Engineer: The target is a DUF995 domain-containing protein from an unclassified Mesorhizobium: MTTLSTAGFDPLPNDALKTLIVGKVLHLGKGNSVATYFADGKYDSVGTKDHSTGTYAFEGDKVCVHFMAGPTRKGSWCGQIAMIGTDYWLIATNGDRWKVKSITPLAEPAPKPS

The starting binder is a nanobody: QVQLQESGGGLVQAGGSLRLSCTVSGRSLDDSTLGWFRQAAGKGREFVAAMVWVVGYTYHTDSVKGRFTISKDSAKNTMYLQMNSLKPEDTAVYYCAHGYRPTVLRRESDFNNWGQGTQVTVSS

Where does it sit on the target?

Analyst: Every structure and binding outcome here is a computed prediction, not a measurement. Numbering is sequential along each chain, with no antibody scheme. The site spans target strands bearing Val25, His27, Val34, Phe38, Asp44, Val46 and His51, plus a loop starting at Leu106. The binder meets it with Asp31 in CDR1, three valines and Tyr57 in CDR2, and residues 100 to 104 in CDR3. Each trial is compared with the parent sequence, the best design so far.

Engineer: Val54→Ile/Pro102→Ile in the binder: good idea or bad idea?

Analyst: Bad idea; predicted binding drops sharply. Val54 rests against target His27 and Val34, which the larger isoleucine only grazes. Ile102 keeps the proline's contact with target Val34 but loses Val25. Binder Asp31 also loses its hydrogen bonds to target His27 and Thr104.

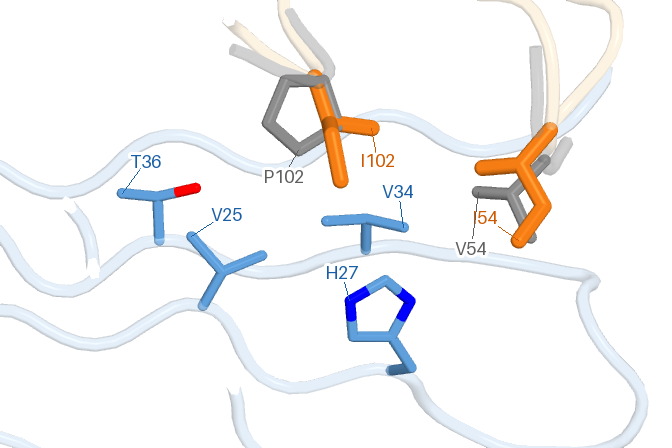
Val54→Ile/Pro102→Ile, with old side chains gray, new ones orange, and target Val25, His27, Val34 and Thr36 blue. These views use one predicted model apiece and draw its polar contacts as dashes; some don't hold up in repeat predictions, and the text doesn't count them.

Engineer: Should Tyr100→Arg/Pro102→Ile be avoided?

Analyst: Yes, modelled binding falls steeply. Tyr100 lies against target Ala107, whereas arginine only brushes Ala107 and Glu108. The contact with target Val25 and binder Asp31's hydrogen bonds vanish again. That casts suspicion on the shared Pro102→Ile, though neither trial isolates it.

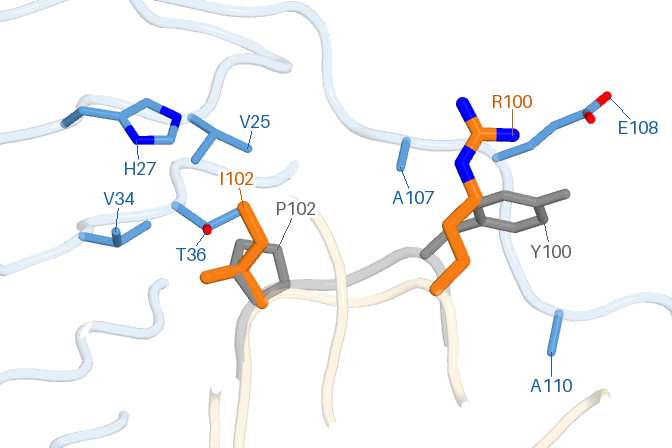
Tyr100→Arg/Pro102→Ile near target Val25, Val34, Ala107 and Glu108.

Engineer: Rate Arg101→Val/Pro102→Val: helps, hurts, or neutral?

Analyst: Hurts, by a wide predicted margin. Val102 preserves the contacts with target Val25 and Val34, but Val101 gives up the arginine's packing against target Phe38 and Leu106. Valine may be too short there, and losing proline may also loosen the loop.

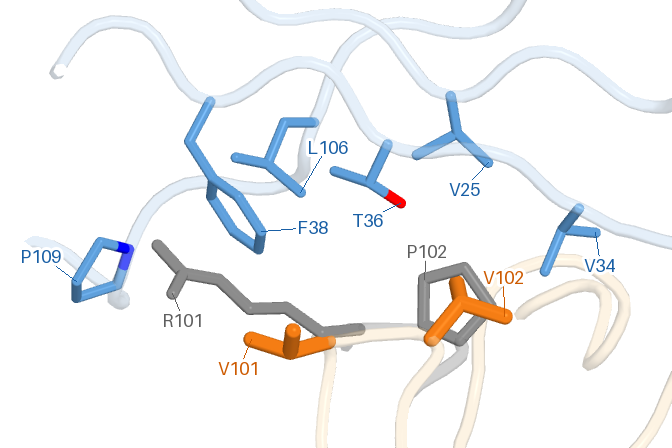
Arg101→Val/Pro102→Val near target Val25, Val34, Phe38 and Leu106.

Engineer: Is Asp110→Glu/Asn112→His a good idea or a bad one?

Analyst: A good one; predicted affinity rises. Asn112, late in CDR3, only skims target Pro109 and Ala110, while histidine settles against Pro109, as binder Tyr100 now does too. Flat rings often pack well on proline, which may explain the gain. Binder position 110 has no stable contact before or after, but could act indirectly. Both mutations enter the parent sequence.

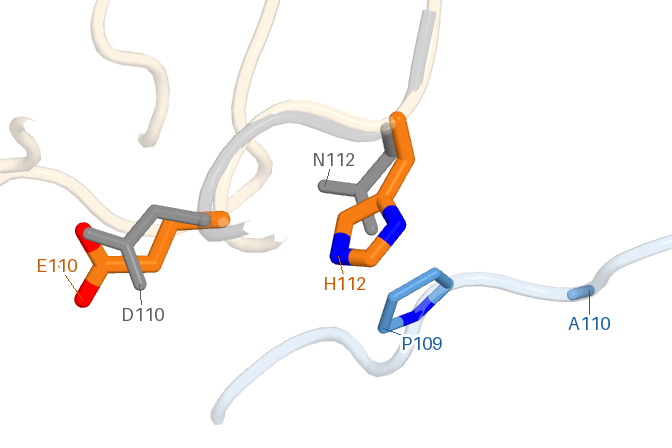
Asp110→Glu/Asn112→His beside target Pro109 and Ala110.

Engineer: Should Tyr100→Arg/Thr103→Ile be avoided?

Analyst: No, it boosts predicted binding, and both mutations carry forward. Binder position 103 trades a hydrogen bond to target Asp44 for packing against Phe38 and Asp44, so a nonpolar side chain seems to suit that spot. Arg100 loses most of the tyrosine's contact with the target loop. Neighboring Arg101 leaves target Phe38 but gains Leu106, Pro109 and a hydrogen bond to the Ala107 backbone.

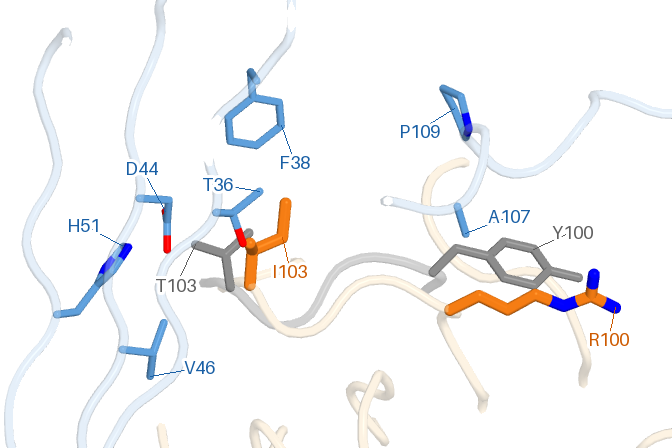
Tyr100→Arg/Thr103→Ile near target Phe38, Asp44, Ala107 and Pro109.

Engineer: Does Arg101→Met/His112→Leu help, hurt, or do neither?

Analyst: It hurts predicted binding badly. In the parent sequence, Arg101 hydrogen-bonds to the target backbone at Ala107, and His112 at Glu108 and Ala110. Neither new side chain can donate such bonds. That is a plausible cause, but the variant has no reliable pose to check.

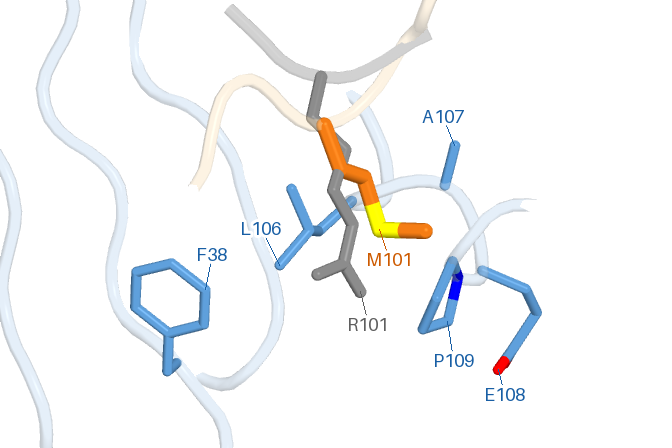
Arg101→Met laid onto the parent pose, near target Leu106, Ala107 and Pro109.

Engineer: Asp31→Val/His112→Tyr: good idea or bad idea?

Analyst: Bad idea; computed binding is much weaker. Val31 touches target Val25 and Thr104 but cannot make the aspartate's hydrogen bonds to His27 and Thr104. Tyr112 keeps only the packing against target Ala110. Losing polar bonds at both positions probably outweighs the new nonpolar contacts.

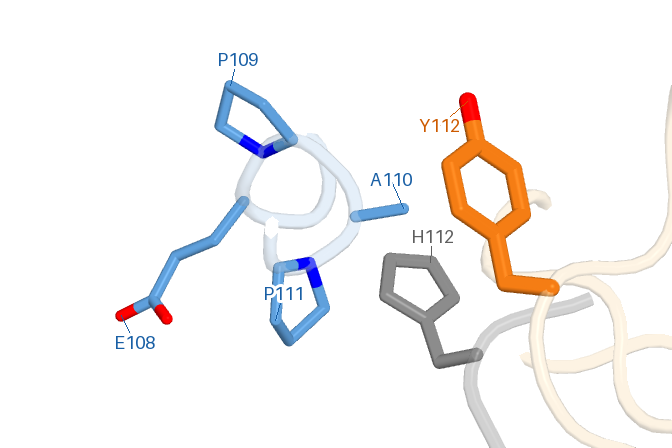
His112→Tyr beside target Glu108, Pro109, Ala110 and Pro111.

Engineer: Should Asp31→Asn/Ile103→Leu be avoided?

Analyst: No, expected affinity improves, and this becomes the parent sequence. Asn31 retains the hydrogen bonds to target His27 and Thr104 without the negative charge. Leu103 keeps target Phe38 and Asp44 and adds Thr36, perhaps because its branching fits better. Either mutation could be responsible.

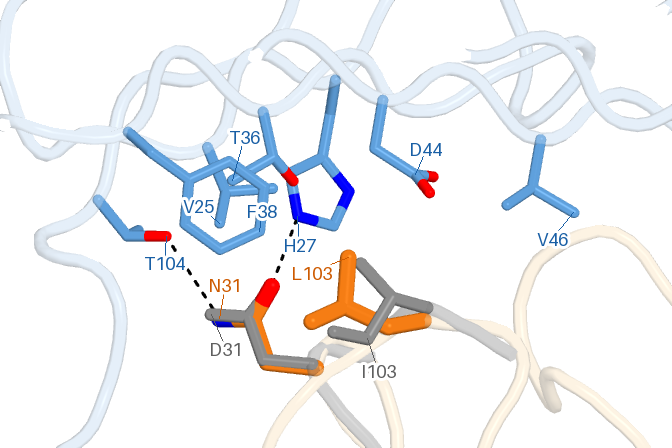
Asp31→Asn/Ile103→Leu near target His27, Thr36, Phe38, Asp44 and Thr104.

Engineer: Rate Leu103→Ile/His112→Tyr: helps, hurts, or neutral?

Analyst: Hurts, in the prediction. Returning to Ile103 gives up target Thr36. Tyr112 keeps the histidine's contacts and adds a hydrogen bond to the backbone of target Pro109 and packing against Pro111. The contacts therefore don't clearly explain the decline.

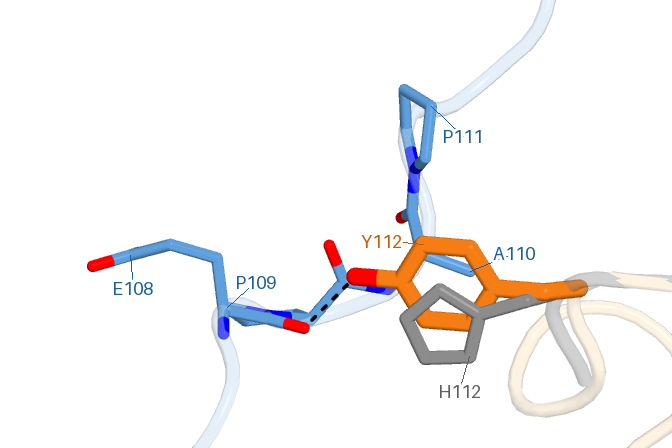
His112→Tyr with target Glu108 through Pro111.

Engineer: Arg100→Ile/Glu110→Tyr: good or bad for binding?

Analyst: Bad; modelled binding drops. Ile100 sits more firmly on target Ala107 than arginine does, while Tyr110 loses the glutamate's faint touch on target Ala110. Binder His112 also loses its bond to the target Glu108 backbone, which may be the greater cost.

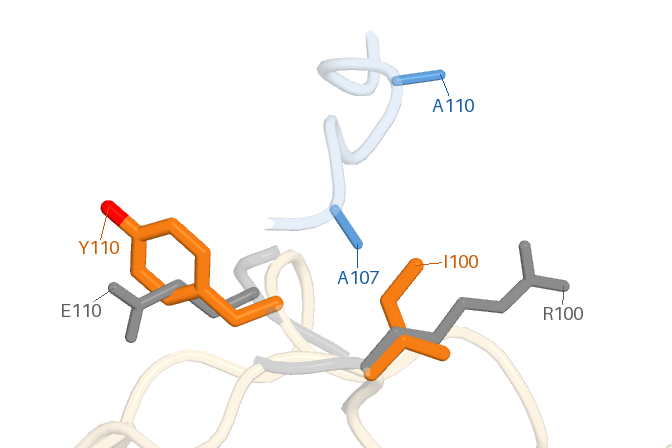
Arg100→Ile/Glu110→Tyr near target Ala107 and Ala110.

Engineer: Should Val54→Gln/Leu103→Ser be avoided?

Analyst: Yes, predicted binding plunges. Gln54 gains a hydrogen bond to target His27, Ser103 gains one to target Asp44, and binder Arg100 forms a salt bridge with target Glu108. However, the leucine's packing disappears, as do the hydrogen bonds from binder Val55 to target Thr48 and from binder Arg101 to target Ala107. The new polar contacts apparently cannot compensate.

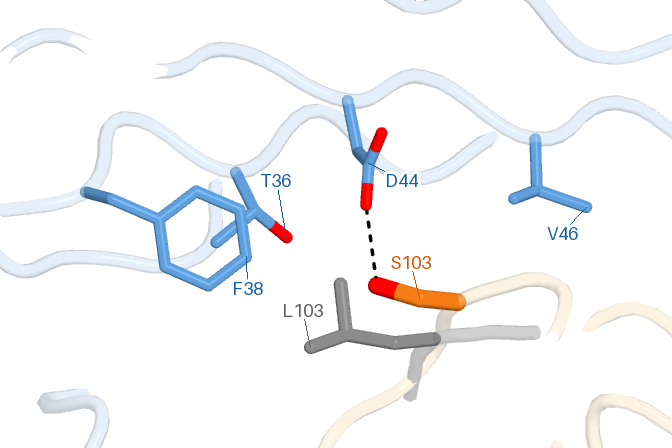
Leu103→Ser near target Thr36, Phe38, Asp44 and Val46.

Engineer: How does Val55→Trp/Tyr57→Trp rate?

Analyst: It hurts computed binding severely. Val55 nestles against target Asn32, Ser33, Val46 and Gly47, and Tyr57 covers target Val46, Lys49, Asp50 and His51. The tryptophans may be too bulky for this surface, though their placement is uncertain.

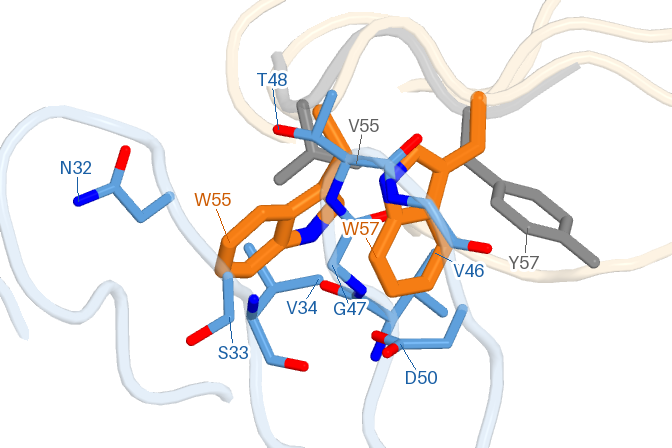
Val55→Trp/Tyr57→Trp laid onto the parent pose, near target Ser33, Val46, Gly47 and Lys49.

Engineer: Val55→Met/Ser109→Tyr: good idea or bad idea?

Analyst: Bad idea; expected affinity falls a long way. Methionine is longer and more flexible than the closely fitted Val55, and tyrosine adds bulk where Ser109 just reaches target Ala110. Crowding is possible at either, but no dependable pose emerges.

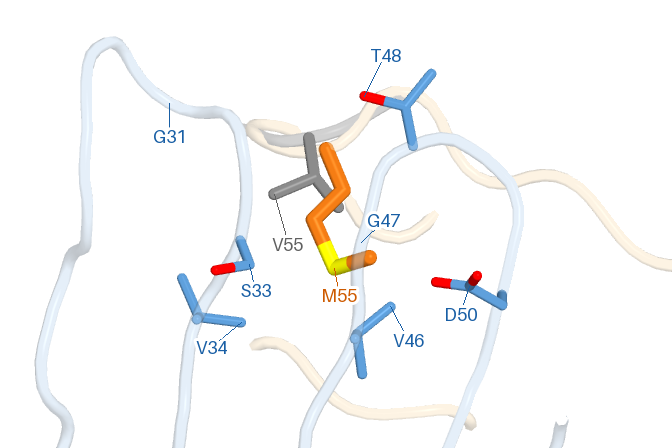
Val55→Met laid onto the parent pose, near target Ser33, Val46, Gly47 and Thr48.

Engineer: Should Asn31→Tyr/His112→Phe be avoided?

Analyst: Yes, the predicted loss is large. Tyr31 contacts target Val25 and Thr104 and hydrogen-bonds to target Ser102, but the bonds to His27 and Thr104 go. Phe112 lies along target Pro109, Ala110 and Pro111 without the histidine's backbone bonds. A ring alone seems insufficient there.

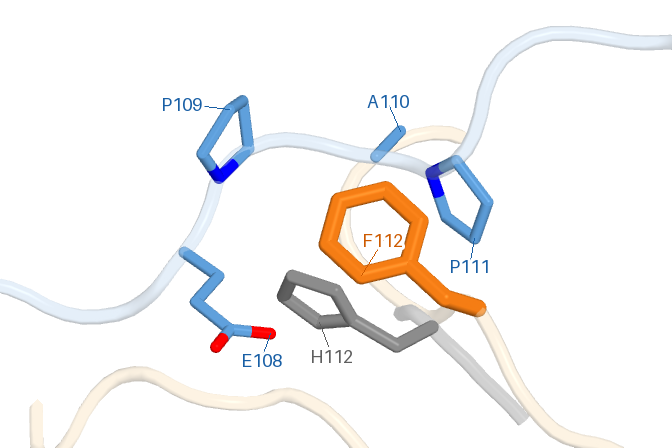
His112→Phe beside target Glu108 through Pro111.

Engineer: Rate Tyr57→Phe/Leu103→Pro: helps, hurts, or neutral?

Analyst: Hurts greatly, as modelled. Phe57 removes the hydroxyl from a ring lying across target Val46 and Lys49 to His51. Pro103 constrains the backbone and replaces the side chain reaching target Thr36, Phe38 and Asp44. Proline is the more drastic change, but without a trustworthy pose the cause stays open.

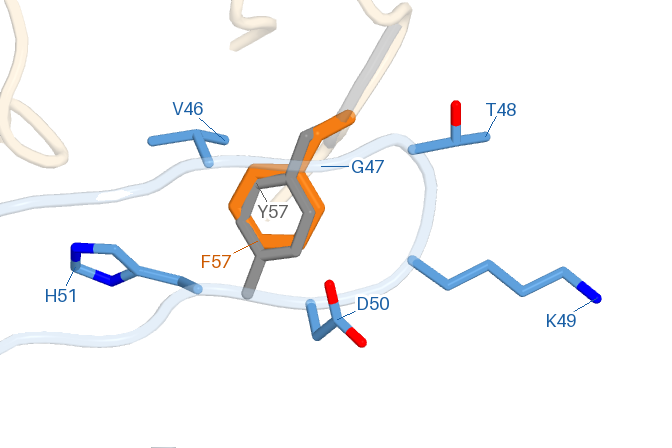
Tyr57→Phe laid onto the parent pose, near target Val46, Lys49, Asp50 and His51.

Engineer: Is Arg101→Glu/Glu110→Gln a good idea or a bad one?

Analyst: A bad one; predicted binding is far weaker. Neither new residue holds a stable contact, the pose shifts, and binder His112 comes off target Pro109. Glutamate reverses the arginine's charge and cannot donate its bond to target Ala107, which may release the loop.

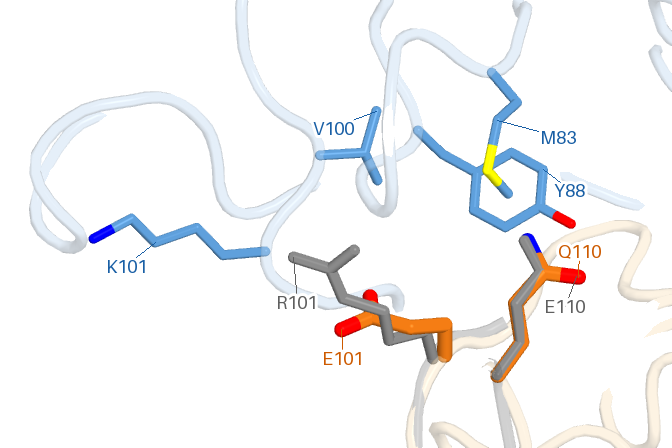
Arg101→Glu/Glu110→Gln with the parent binder laid onto the new pose, near target Met83, Tyr88, Val100 and Lys101.

Engineer: Should Val104→Glu/Phe111→Pro be avoided?

Analyst: Yes, expected binding drops heavily. Binder Val104 leans on target His51, and binder Phe111 lightly meets target Ala110. Glutamate puts a charge at a packing contact, and proline could distort CDR3, but the pose is too uncertain to support either explanation.

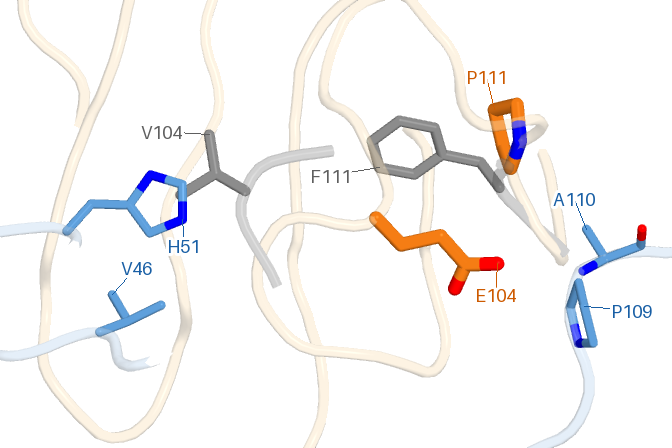
Val104→Glu/Phe111→Pro laid onto the parent pose, near target Val46, His51, Pro109 and Ala110.

Engineer: Rate Gly56→Ser/Arg101→Ser: helps, hurts, or neutral?

Analyst: Hurts; computed binding drops. Binder position 56, in CDR2, hardly meets target Thr48 either way. Ser101 merely grazes target Leu106 and Ala107, losing Pro109 and the backbone bond. Serine probably lacks the reach.

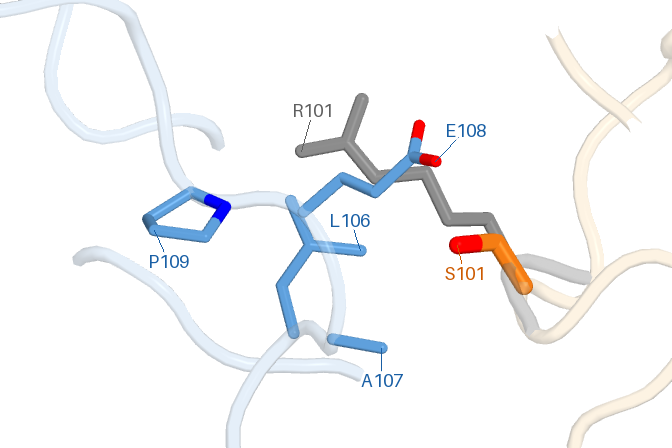
Arg101→Ser near target Leu106, Ala107, Glu108 and Pro109.

Engineer: Asn31→Phe/Val104→Tyr: good idea or bad idea?

Analyst: Bad idea; predicted affinity is much lower. Phenylalanine cannot make the asparagine's hydrogen bonds to target His27 and Thr104, and tyrosine may be too large for the valine's place against target His51. Both are inferences, since the variant cannot be placed reliably.

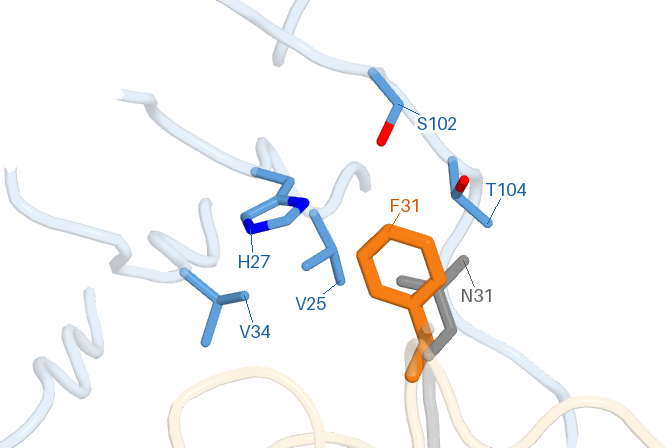
Asn31→Phe laid onto the parent pose, near target Val25, His27, Ser102 and Thr104.

Engineer: Which design is best overall?

Analyst: The one carrying Asp31→Asn/Tyr100→Arg/Thr103→Leu/Asp110→Glu/Asn112→His relative to the start. It is predicted to bind far better, with a confidently modelled interface. Its sequence is: QVQLQESGGGLVQAGGSLRLSCTVSGRSLDNSTLGWFRQAAGKGREFVAAMVWVVGYTYHTDSVKGRFTISKDSAKNTMYLQMNSLKPEDTAVYYCAHGRRPLVLRRESEFHNWGQGTQVTVSS

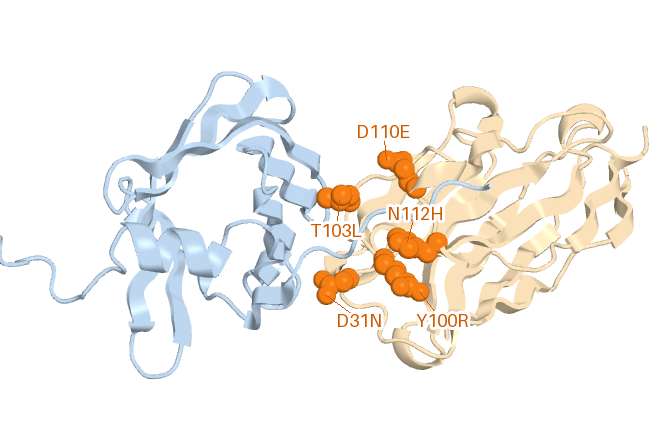
The final complex, with the target pale blue, the binder pale orange, and side chains that differ from the start as orange spheres.

Engineer: What does this target want from a binder?

Analyst: The predictions favor close packing on the target's strands, flanked by hydrogen bonds. In CDR2, compact Val52 and Val55 and aromatic Tyr57 surround target Val46. In CDR3, Pro102 covers target Val25 and Val34, nonpolar Leu103 reaches target Thr36, Phe38 and Asp44, and Val104 meets target His51. The favored polar anchors are a small hydrogen-bonding Asn31 for target His27 and Thr104, and the long Arg101 and polar ring of His112 for the backbone of the target loop.

The predictions disfavor variants with nonpolar or aromatic residues at binder position 31, extra bulk at 55 and 57, serine or proline at 103, or the replacements tried for Arg101, Pro102, Val104 and His112. Because mutations come in pairs throughout, each single-position preference remains an inference.